Mutating an antibody Fv against a Microbacterium pilus assembly protein

The target is a pilus assembly protein from Microbacterium paludicola, or possibly one domain of it.

Target sequence: MFFLVVLTILQAAVYLHGYNLAQAAAAVAVEETRLYDGGTGDGYAAASSTAAKSGGMLNNISVNVSRSATQVSATVTGDVPLLVPGMNLTVTGTASGPVERWVD

Starting Fv, numbered sequentially along each chain: VH: QVQLVESGPALVKPTQTLTLTCSFSGFSLSTSGFAASWIRQPPGKALEWLALIFVHGVESYSSSLKTRLTISKDTSKSQVVLTMTNMDPVDTATYYCARRFNGGGGSDGAFKLWGRGTLVTVSS VL: QPVLTQPPSASGTPGQRVTISCSGSSSDFGKYDVSWYQQVPGTAPKLLIYGNDKRPSGVPDRFSGSKSATSASLAISGLQSEDEADYYCAAAPDGGSYYYVFGGGTKLTVL

A model of the two together, with the target as the first chain:
């Protein structure tokens, strides 16, 4: 009983850390892609680099970035370690923002 | 002024590993927005995209050849390197390196600057 | 994996306008960023059009591109004998894993 409670708390901490990493990567993708001269490839690369620096916390990372004339959105998914082997626990980070463009 | 030069030409035996180097001059591989790619063309056939590497070191590969390809860059030497394992006579082609031109305005980029190409022949 | 389909050949006479089409196998083709390349045999490809319809500096304005939800087109107006070459479309699909795909190429003959 006591070990299960401790493992659950540790698993929750691992999940939240992985979620925060996925959110950070999604935010980076939006910031790179929303720039006047930004493209979705630049956001994809920046988010992929950020997520990969997780020290092994995120595995099987997937990055999706899209840009319309007015909006940018990004989704980053990854698997976090389970304290019990044999299953993957997936976190999803999302971000969106307006395209940064004005005619002057 | 010279921008991109591929190593080679090369003669490779089947099953061997090909290593191609693209040397860049006139700018830094750390430049924001940098990306470089390898594209090949078998004699008399269409262009085939192989791989791309971004300034961050992020790599992308053709799905059909992903298990055989590795792309890397050495910023200090201004070089981008392609490695392709388990070569086969069907891999005989001219191999080009190219730099992605982002273009701005939300463009996902295109290949504006190309090397001369290098012939790689795979024969037994 | 998406496939870009081009006609294998096209032809025209000097001074005419010729259009080369490029269509994708994916229903998301409307989101793709299409570029066009000219290749004179024995030389490296030259970029003609990027971002569906934009010309880099140094490309004559008689080359133009357009894009719809289902296809992309390269138009060459005022056709000249030196335009005889192979033409390739390429796309970077929006979203997902970032990669490029080339079309099969179109051989343009100037009659």
């Amino acid at each position: 009983m006591f070990f299960l409670v401790v493992l659950t708390i540790l698993q929750a901490a691992v999940y939240l850390h992985g979620y925060n990493l996925a959110q950070a990567a999604a935010a980076v993708a939006v910031e790179e892609t929303r720039l006047y001269d930004g493209g979705t490839g630049d956001g994809y690369a920046a988010a992929s680099s950020t997520a990969a620096k997780s020290g092994g916390m995120l595995n099987n990372i997937s990055v999706n970035v899209s840009r319309s004339a007015t909006q940018v959105s990004a989704t980053v998914t990854g698997d976090v370690p389970l304290l019990v082997p044999g299953m993957n626990l997936t976190v999803t980070g999302t971000a969106s923002g307006p395209v940064e463009r004005w005619v002057d | 002024q010279v921008q991109l030069v591929e190593s080679g030409p090369a003669l490779v035996k089947p099953t061997q590993t090909l290593t191609l180097t693209c040397s860049f001059s006139g700018f830094s591989l750390s430049t924001s927005g940098f990306a470089a790619s390898w594209i090949r063309q078998p004699p008399g056939k269409a262009l085939e995209w192989l791989a791309l590497i971004f300034v961050h070191g992020v790599e992308s590969y053709s799905s059909s050849l992903k298990t055989r390809l590795t792309i890397s860059k050495d910023t200090s030497k201004s070089q981008v390197v392609l490695t392709m394992t388990n070569m086969d006579p069907v891999d005989t082609a001219t191999y080009y390196c190219a730099r992605r031109f982002n273009g701005g305005g939300g463009s996902d980029g295109a290949f504006k600057l190309w090397g001369r190409g290098t012939l790689v022949t795979v024969s037994s | 994996q998406p496939v870009l389909t081009q006609p294998p050949s096209a032809s025209g006479t000097p001074g005419q306008r010729v259009t080369i089409s490029c269509s994708g196998s994916s229903s998301d083709f409307g989101k793709y960023d299409v570029s066009w390349y000219q290749q004179v045999p024995g030389t490296a490809p030259k970029l003609l059009i990027y971002g569906n319809d934009k010309r880099p500096s140094g490309v004559p304005d008689r080359f133009s591109g357009s894009k719809s939800a289902t296809s992309a087109s390269l138009a060459i107006s005022g056709l000249q004998s030196e335009d005889e070459a192979d033409y390739y479309c390429a796309a970077a699909p929006d979203g997902g894993s970032y990669y490029y795909v080339f079309g099969g190429g179109t051989k343009l003959t100037v009659l």

All structures and effects on binding here come from computational prediction, and none is measured.

The first step is light Y98A, and it is predicted to be damaging. Light Tyr98, in CDR-L3, rests against Gly41 and Tyr44 on a target helix. With alanine there, the model cannot place the antibody reliably. A glycine leaves an open patch of helix that a flat ring covers well, and a methyl group is probably too small to do so. The starting design remains the running best.

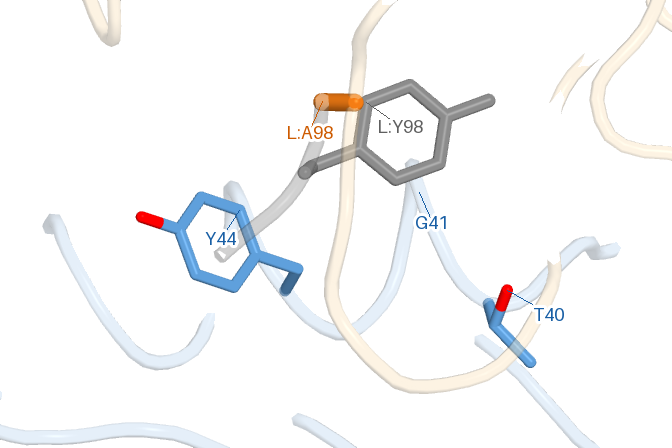
Light Y98A near target Thr40, Gly41 and Tyr44, with the old side chain in gray, the new one in orange and target residues in blue. Here and below, any dashes link polar atoms that lie close in one sampled model; some don't hold up in repeat predictions, and the text doesn't count them.

Next comes heavy F54Y/R100D, for which predicted binding is weaker. Heavy Phe54, in CDR-H2, lies over target Gly41 and Ala45, while heavy Arg100, in CDR-H3, forms a salt bridge with target Asp42. The variant has no dependable pose. It adds a hydroxyl at a nonpolar contact and replaces the bridging arginine with an acid, and we cannot tell which matters. Both mutations are dropped.

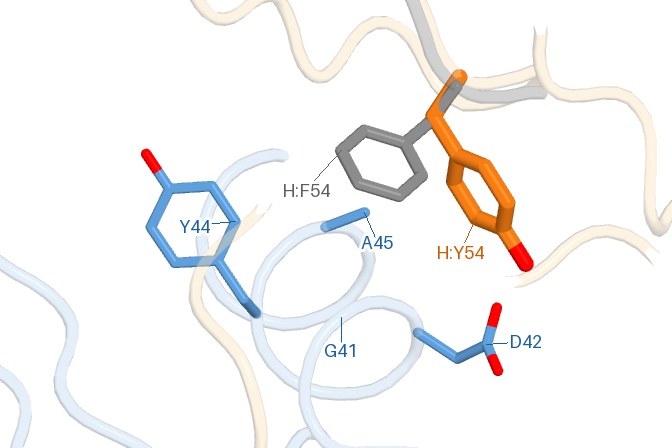
Heavy F54Y, laid onto the earlier design's pose, with target Gly41, Asp42, Tyr44 and Ala45.

Light D94A/S97G leaves predicted binding about the same. In CDR-L3, Asp94 had leaned on target Ser66, and Ser97 had grazed target Tyr44 and Val63. Now the pose shifts, and light Pro93, Ala94 and Gly97 all hydrogen-bond through their backbones to target Thr40. Meanwhile CDR-H2 gives up contacts with target Ala46 and Ser49 and gains one with Tyr44. The exchange appears to be even, and the starting design stays.

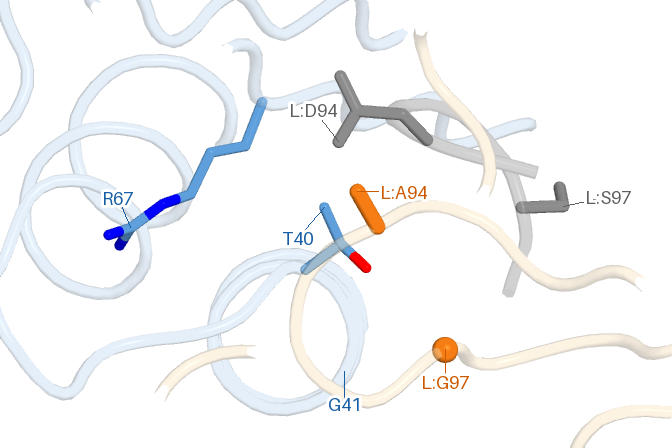
Light D94A/S97G with target Thr40, Gly41 and Arg67, the old binder laid onto the new pose.

With heavy F54M/G105L, the antibody is predicted to bind more weakly. The ring covering target Gly41 and Ala45 becomes a flexible chain, and a CDR-H3 glycine that skimmed target Tyr36 and Arg67 becomes a bulky leucine. Again the docking is uncertain. Poorer coverage of the helix or crowding of the loop could be responsible, and neither mutation is kept.

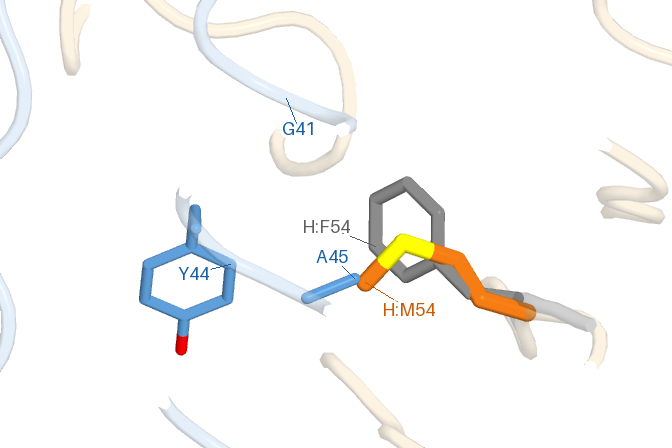
Heavy F54M, laid onto the earlier design's pose, with target Gly41, Tyr44 and Ala45.

Heavy S32R/H56N is superior by the score. Heavy His56, in CDR-H2, had lain against target Ala45, Ala46 and Ser49, whereas the asparagine hydrogen-bonds to the backbone of Ala45. Small target side chains leave the main chain accessible here, which may suit a compact amide. Heavy position 32, in CDR-H1, has no persistent target contact as either serine or arginine at this stage. The new hydrogen bond is the visible explanation, but its effect is not isolated. Both mutations enter the running best.

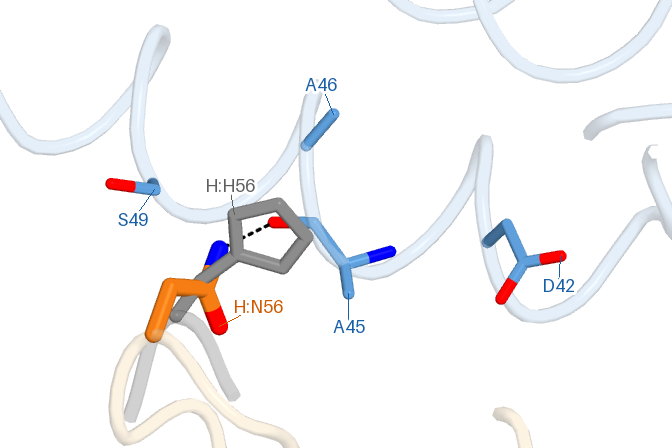
Heavy H56N with target Asp42, Ala45, Ala46 and Ser49.

The combination of heavy R100H and light G96L is inferior by the score. Histidine loses the salt bridge to target Asp42. Light Gly96 had lain loosely along target Tyr44 and the strand from Ser62 to Asn64, and leucine only brushes Val63. In CDR-H3, heavy Asn102 also loses its hydrogen bonds to target Asp37 and Asp42, and heavy Gly105 its backbone bond to Tyr36. Either mutation could have unsettled the fit, and the pair is discarded.

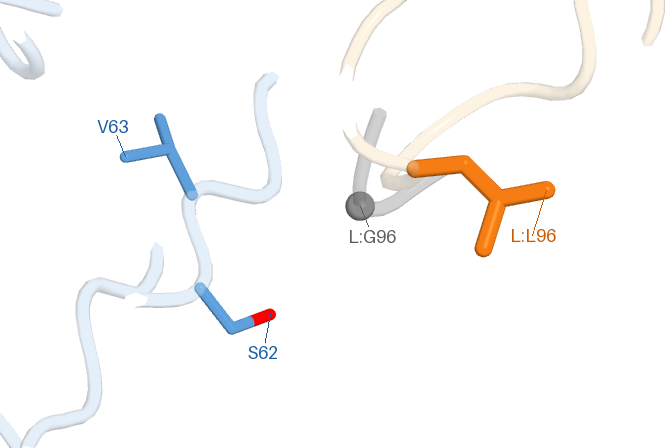
Light G96L with target Ser62 and Val63.

Heavy R100E, on its own, is predicted to be tolerated. The salt bridge to target Asp42 disappears and the glutamate finds no lasting partner, yet the design ranks about the same. Perhaps the bridge gains little over leaving both charges in water. Its loss alone is therefore an unlikely explanation for the two earlier setbacks involving this position. The running best keeps arginine.

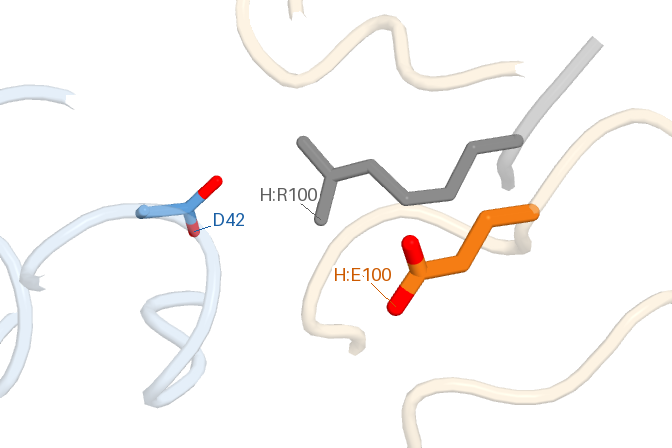
Heavy R100E with target Asp42.

Predicted binding is stronger with light D94F. In the running best, light Asp94 makes only glancing contact with target Asn64, Val65 and Ser66, while phenylalanine settles against Ser66. A broad ring can lie across the short polar side chains of a strand, probably without the cost of stripping water from a carboxylate. This single mutation is carried forward.

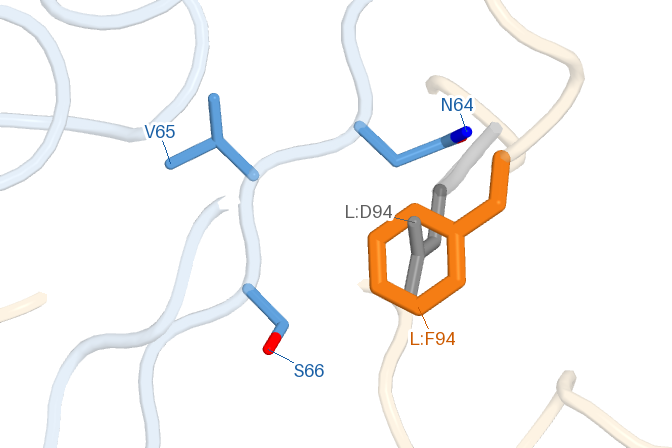
Light D94F with target Asn64, Val65 and Ser66.

Light F94I/G96I is predicted to be damaging. Ile94 loses the contact with target Ser66 and only grazes Asn64. Light Gly96 by now hydrogen-bonds through its backbone to the main chain of target Val63 and to Asn64, but Ile96 merely skims Ile61 through Val63. Branched side chains may keep CDR-L3 from lying close to the strand, though the two effects cannot be separated. Phenylalanine and glycine stay.

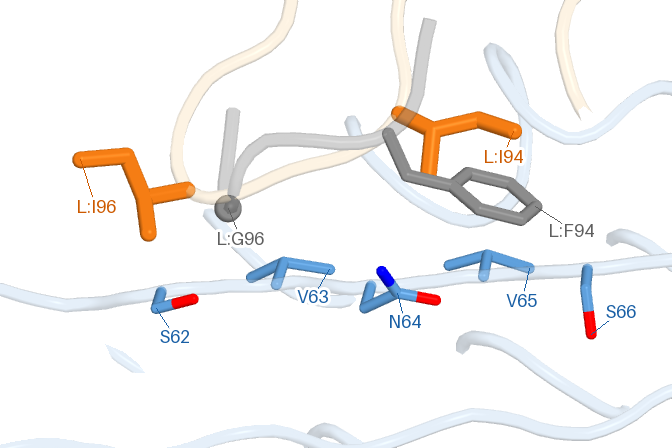
Light F94I/G96I with the target strand from Ser62 to Ser66.

Heavy G104P is predicted to be advantageous. The residue itself does little at the interface: glycine brushed target Tyr36 and Asp37, and proline brushes only Asp37. The changes lie around it. Heavy Asn102 now nestles against target Gly38 and Gly39, and heavy Ser107 gains a backbone hydrogen bond with Gly38, while heavy Gly105 lets go of target Tyr36 and heavy Val58 of Ser49. Proline restricts the backbone, so it plausibly holds this glycine-rich CDR-H3 in a shape that fits the target loop. It joins the running best.

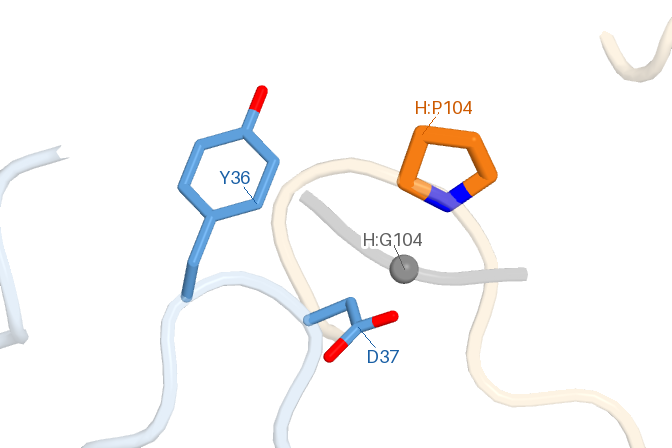
Heavy G104P with target Tyr36 and Asp37.

For heavy G103A with light F94Y, predicted binding is much weaker. Heavy position 103 just reaches target Asp37 both before and after. Light Phe94 had covered target Asn64 and Ser66, whereas tyrosine only grazes Thr40, Asn64 and Val65. The contacts of heavy Asn102 and Ser107 with the target's glycine pair vanish, although heavy Arg32 gains a salt bridge to target Asp37. Either the added methyl or the added hydroxyl may disturb a close fit. Neither is retained.

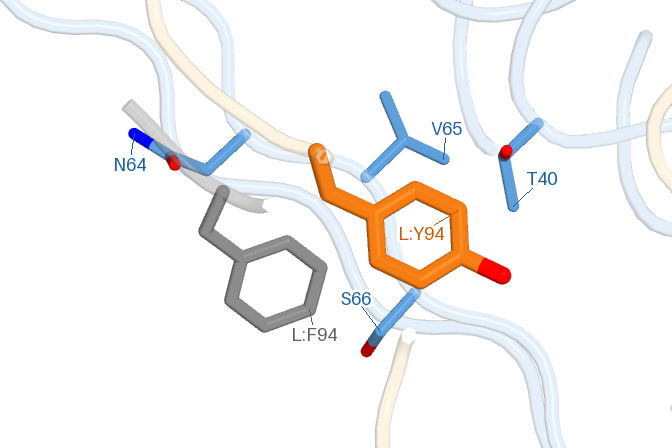
Light F94Y with target Thr40, Asn64, Val65 and Ser66.

Light Y98F makes little difference to the score. Phenylalanine keeps the contacts with target Gly41 and Tyr44 and adds Thr40. Taken with the alanine result, this suggests that the ring does the work and the hydroxyl is dispensable. The running best keeps tyrosine.

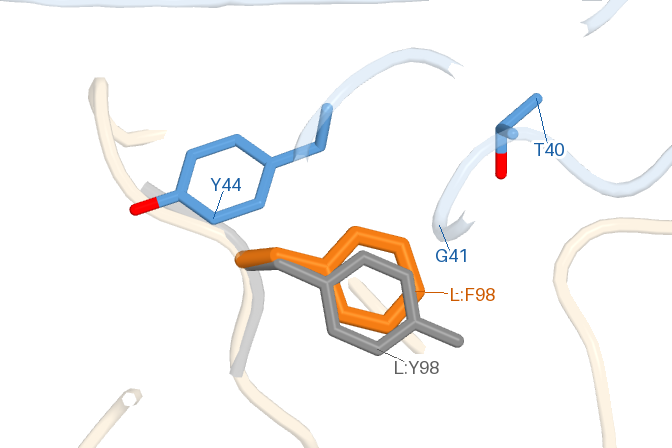
Light Y98F with target Thr40, Gly41 and Tyr44.

The variant with heavy G105A and light G96N is predicted to bind far more weakly. Heavy Ala105 preserves the backbone hydrogen bond to target Arg67 and adds one with Tyr36. Light Asn96 bonds to target Ser62 but forfeits the glycine's bonds to Val63 and Asn64. Once more CDR-H3 loses contacts with target Gly38 and Gly39, and heavy Arg32 pairs with Asp37. Both loops may rely on glycine's small size and backbone freedom, and both mutations are set aside.

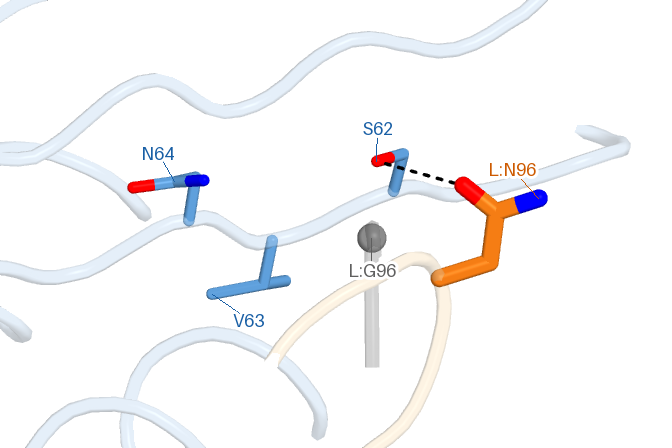
Light G96N with target Ser62, Val63 and Asn64.

Heavy N102E with light S97N is markedly inferior by the score. Heavy Asn102 had hydrogen-bonded to target Asp42 while lying against Gly38 and Gly39. Glutamate instead brings a negative charge close to that aspartate, which should be repulsive. Light Ser97 had sat against target Tyr44, which asparagine only skims. Heavy Ser107 also loses its backbone bonds to target Gly38 and Thr40, and light Phe94 leaves Ser66. The like charges are a plausible cause, though not an isolated one. The running best is unchanged.

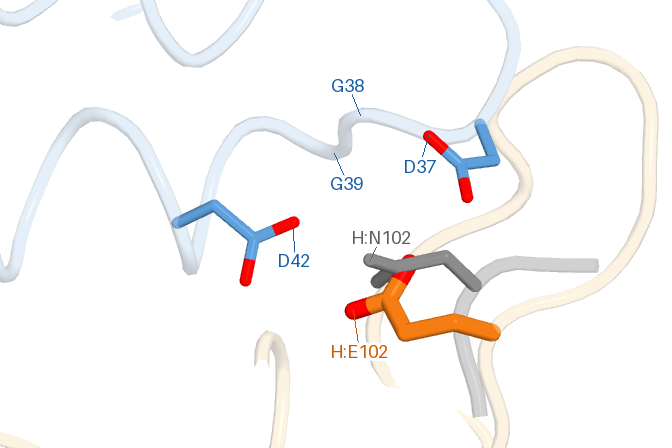
Heavy N102E with target Asp37, Gly38, Gly39 and Asp42.

Heavy N56R/G105A is predicted to be severely damaging. Arg56 gives up the hydrogen bond to the backbone of target Ala45, but rests on Ala45 and Ala46 and forms a salt bridge with target Glu32. Ala105 trades the bond to target Arg67 for one with Tyr36, and the CDR-H3 contacts with Gly38 and Gly39 go again. Both variants containing G105A share that loss, which casts suspicion on the alanine without settling the matter. This pair is not carried forward.

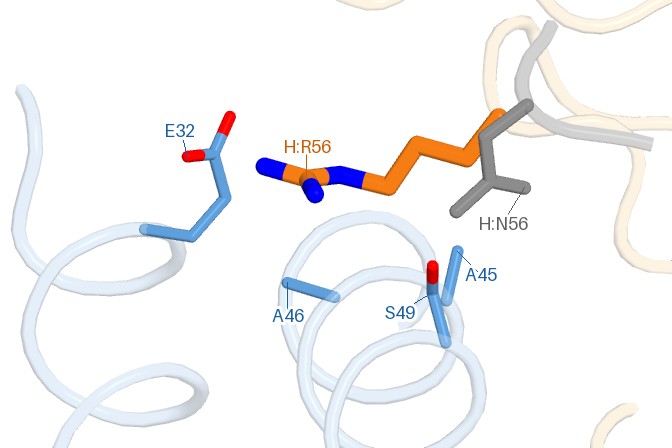
Heavy N56R with target Glu32, Ala45, Ala46 and Ser49.

With heavy N102G, predicted binding is far weaker. Glycine holds none of the asparagine's contacts with target Gly38, Gly39 and Asp42, and heavy Ser107 loses its backbone bond to Thr40. Heavy Arg32 again reaches target Asp37, to no net benefit. Since this mutation comes alone and adds no charge, it argues that the asparagine itself supports the interface, probably by anchoring CDR-H3. The asparagine stays.

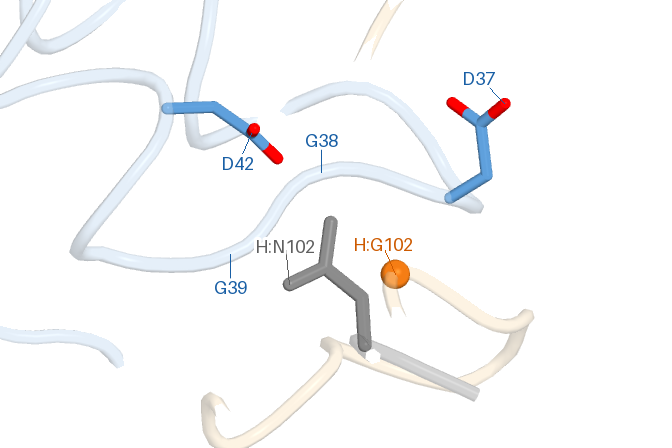
Heavy N102G with target Asp37, Gly38, Gly39 and Asp42.

The best design overall carries heavy S32R/H56N/G104P and light D94F. It is far superior to the start by the score, and its interface is predicted with confidence. In this final model, heavy Arg32 forms a salt bridge with target Glu32.

Final sequence: VH: QVQLVESGPALVKPTQTLTLTCSFSGFSLSTRGFAASWIRQPPGKALEWLALIFVNGVESYSSSLKTRLTISKDTSKSQVVLTMTNMDPVDTATYYCARRFNGPGGSDGAFKLWGRGTLVTVSS VL: QPVLTQPPSASGTPGQRVTISCSGSSSDFGKYDVSWYQQVPGTAPKLLIYGNDKRPSGVPDRFSGSKSATSASLAISGLQSEDEADYYCAAAPFGGSYYYVFGGGTKLTVL

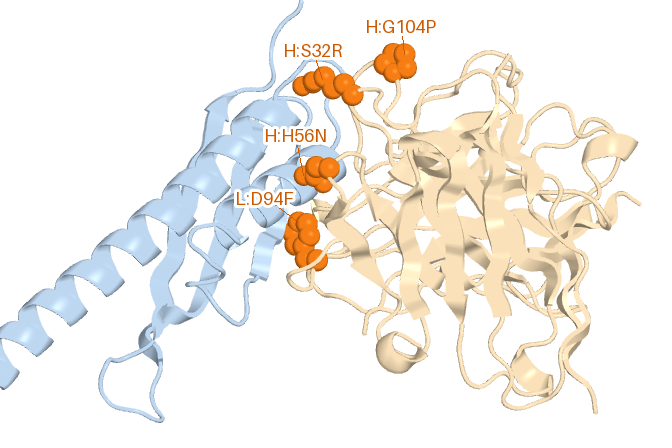
The whole final complex, with the target in pale blue, the binder in pale orange and side chains that differ from the start as orange spheres.

Against this target, the predictions favor a close fit to small residues and exposed backbone. On the helix around target Gly41, Tyr44 and Ala45, they favor an aromatic ring at light 98, either tyrosine or phenylalanine. The best design also has phenylalanine at heavy 54 and a compact amide at heavy 56, though neither position was varied alone. Along the target strand from Val63 to Ser66, they favor phenylalanine at light 94 and glycine at light 96, whose backbone supplies the hydrogen bonds. At the target's Gly38 to Asp42 stretch, they favor the neutral hydrogen-bonding asparagine at heavy 102 and proline at heavy 104, with heavy Ser107 bonding through its backbone.

The things to avoid are stripping the side chain from light 98 or heavy 102, and probably putting an acid at heavy 102. Every variant that enlarged the glycines at light 96, heavy 103 or heavy 105 also fared worse, although always alongside a second mutation. Salt bridges are a poor guide here: the one from heavy Arg100 could be lost with little predicted cost, and the one from heavy Arg32 to target Asp37 was gained only in variants with much weaker predicted binding.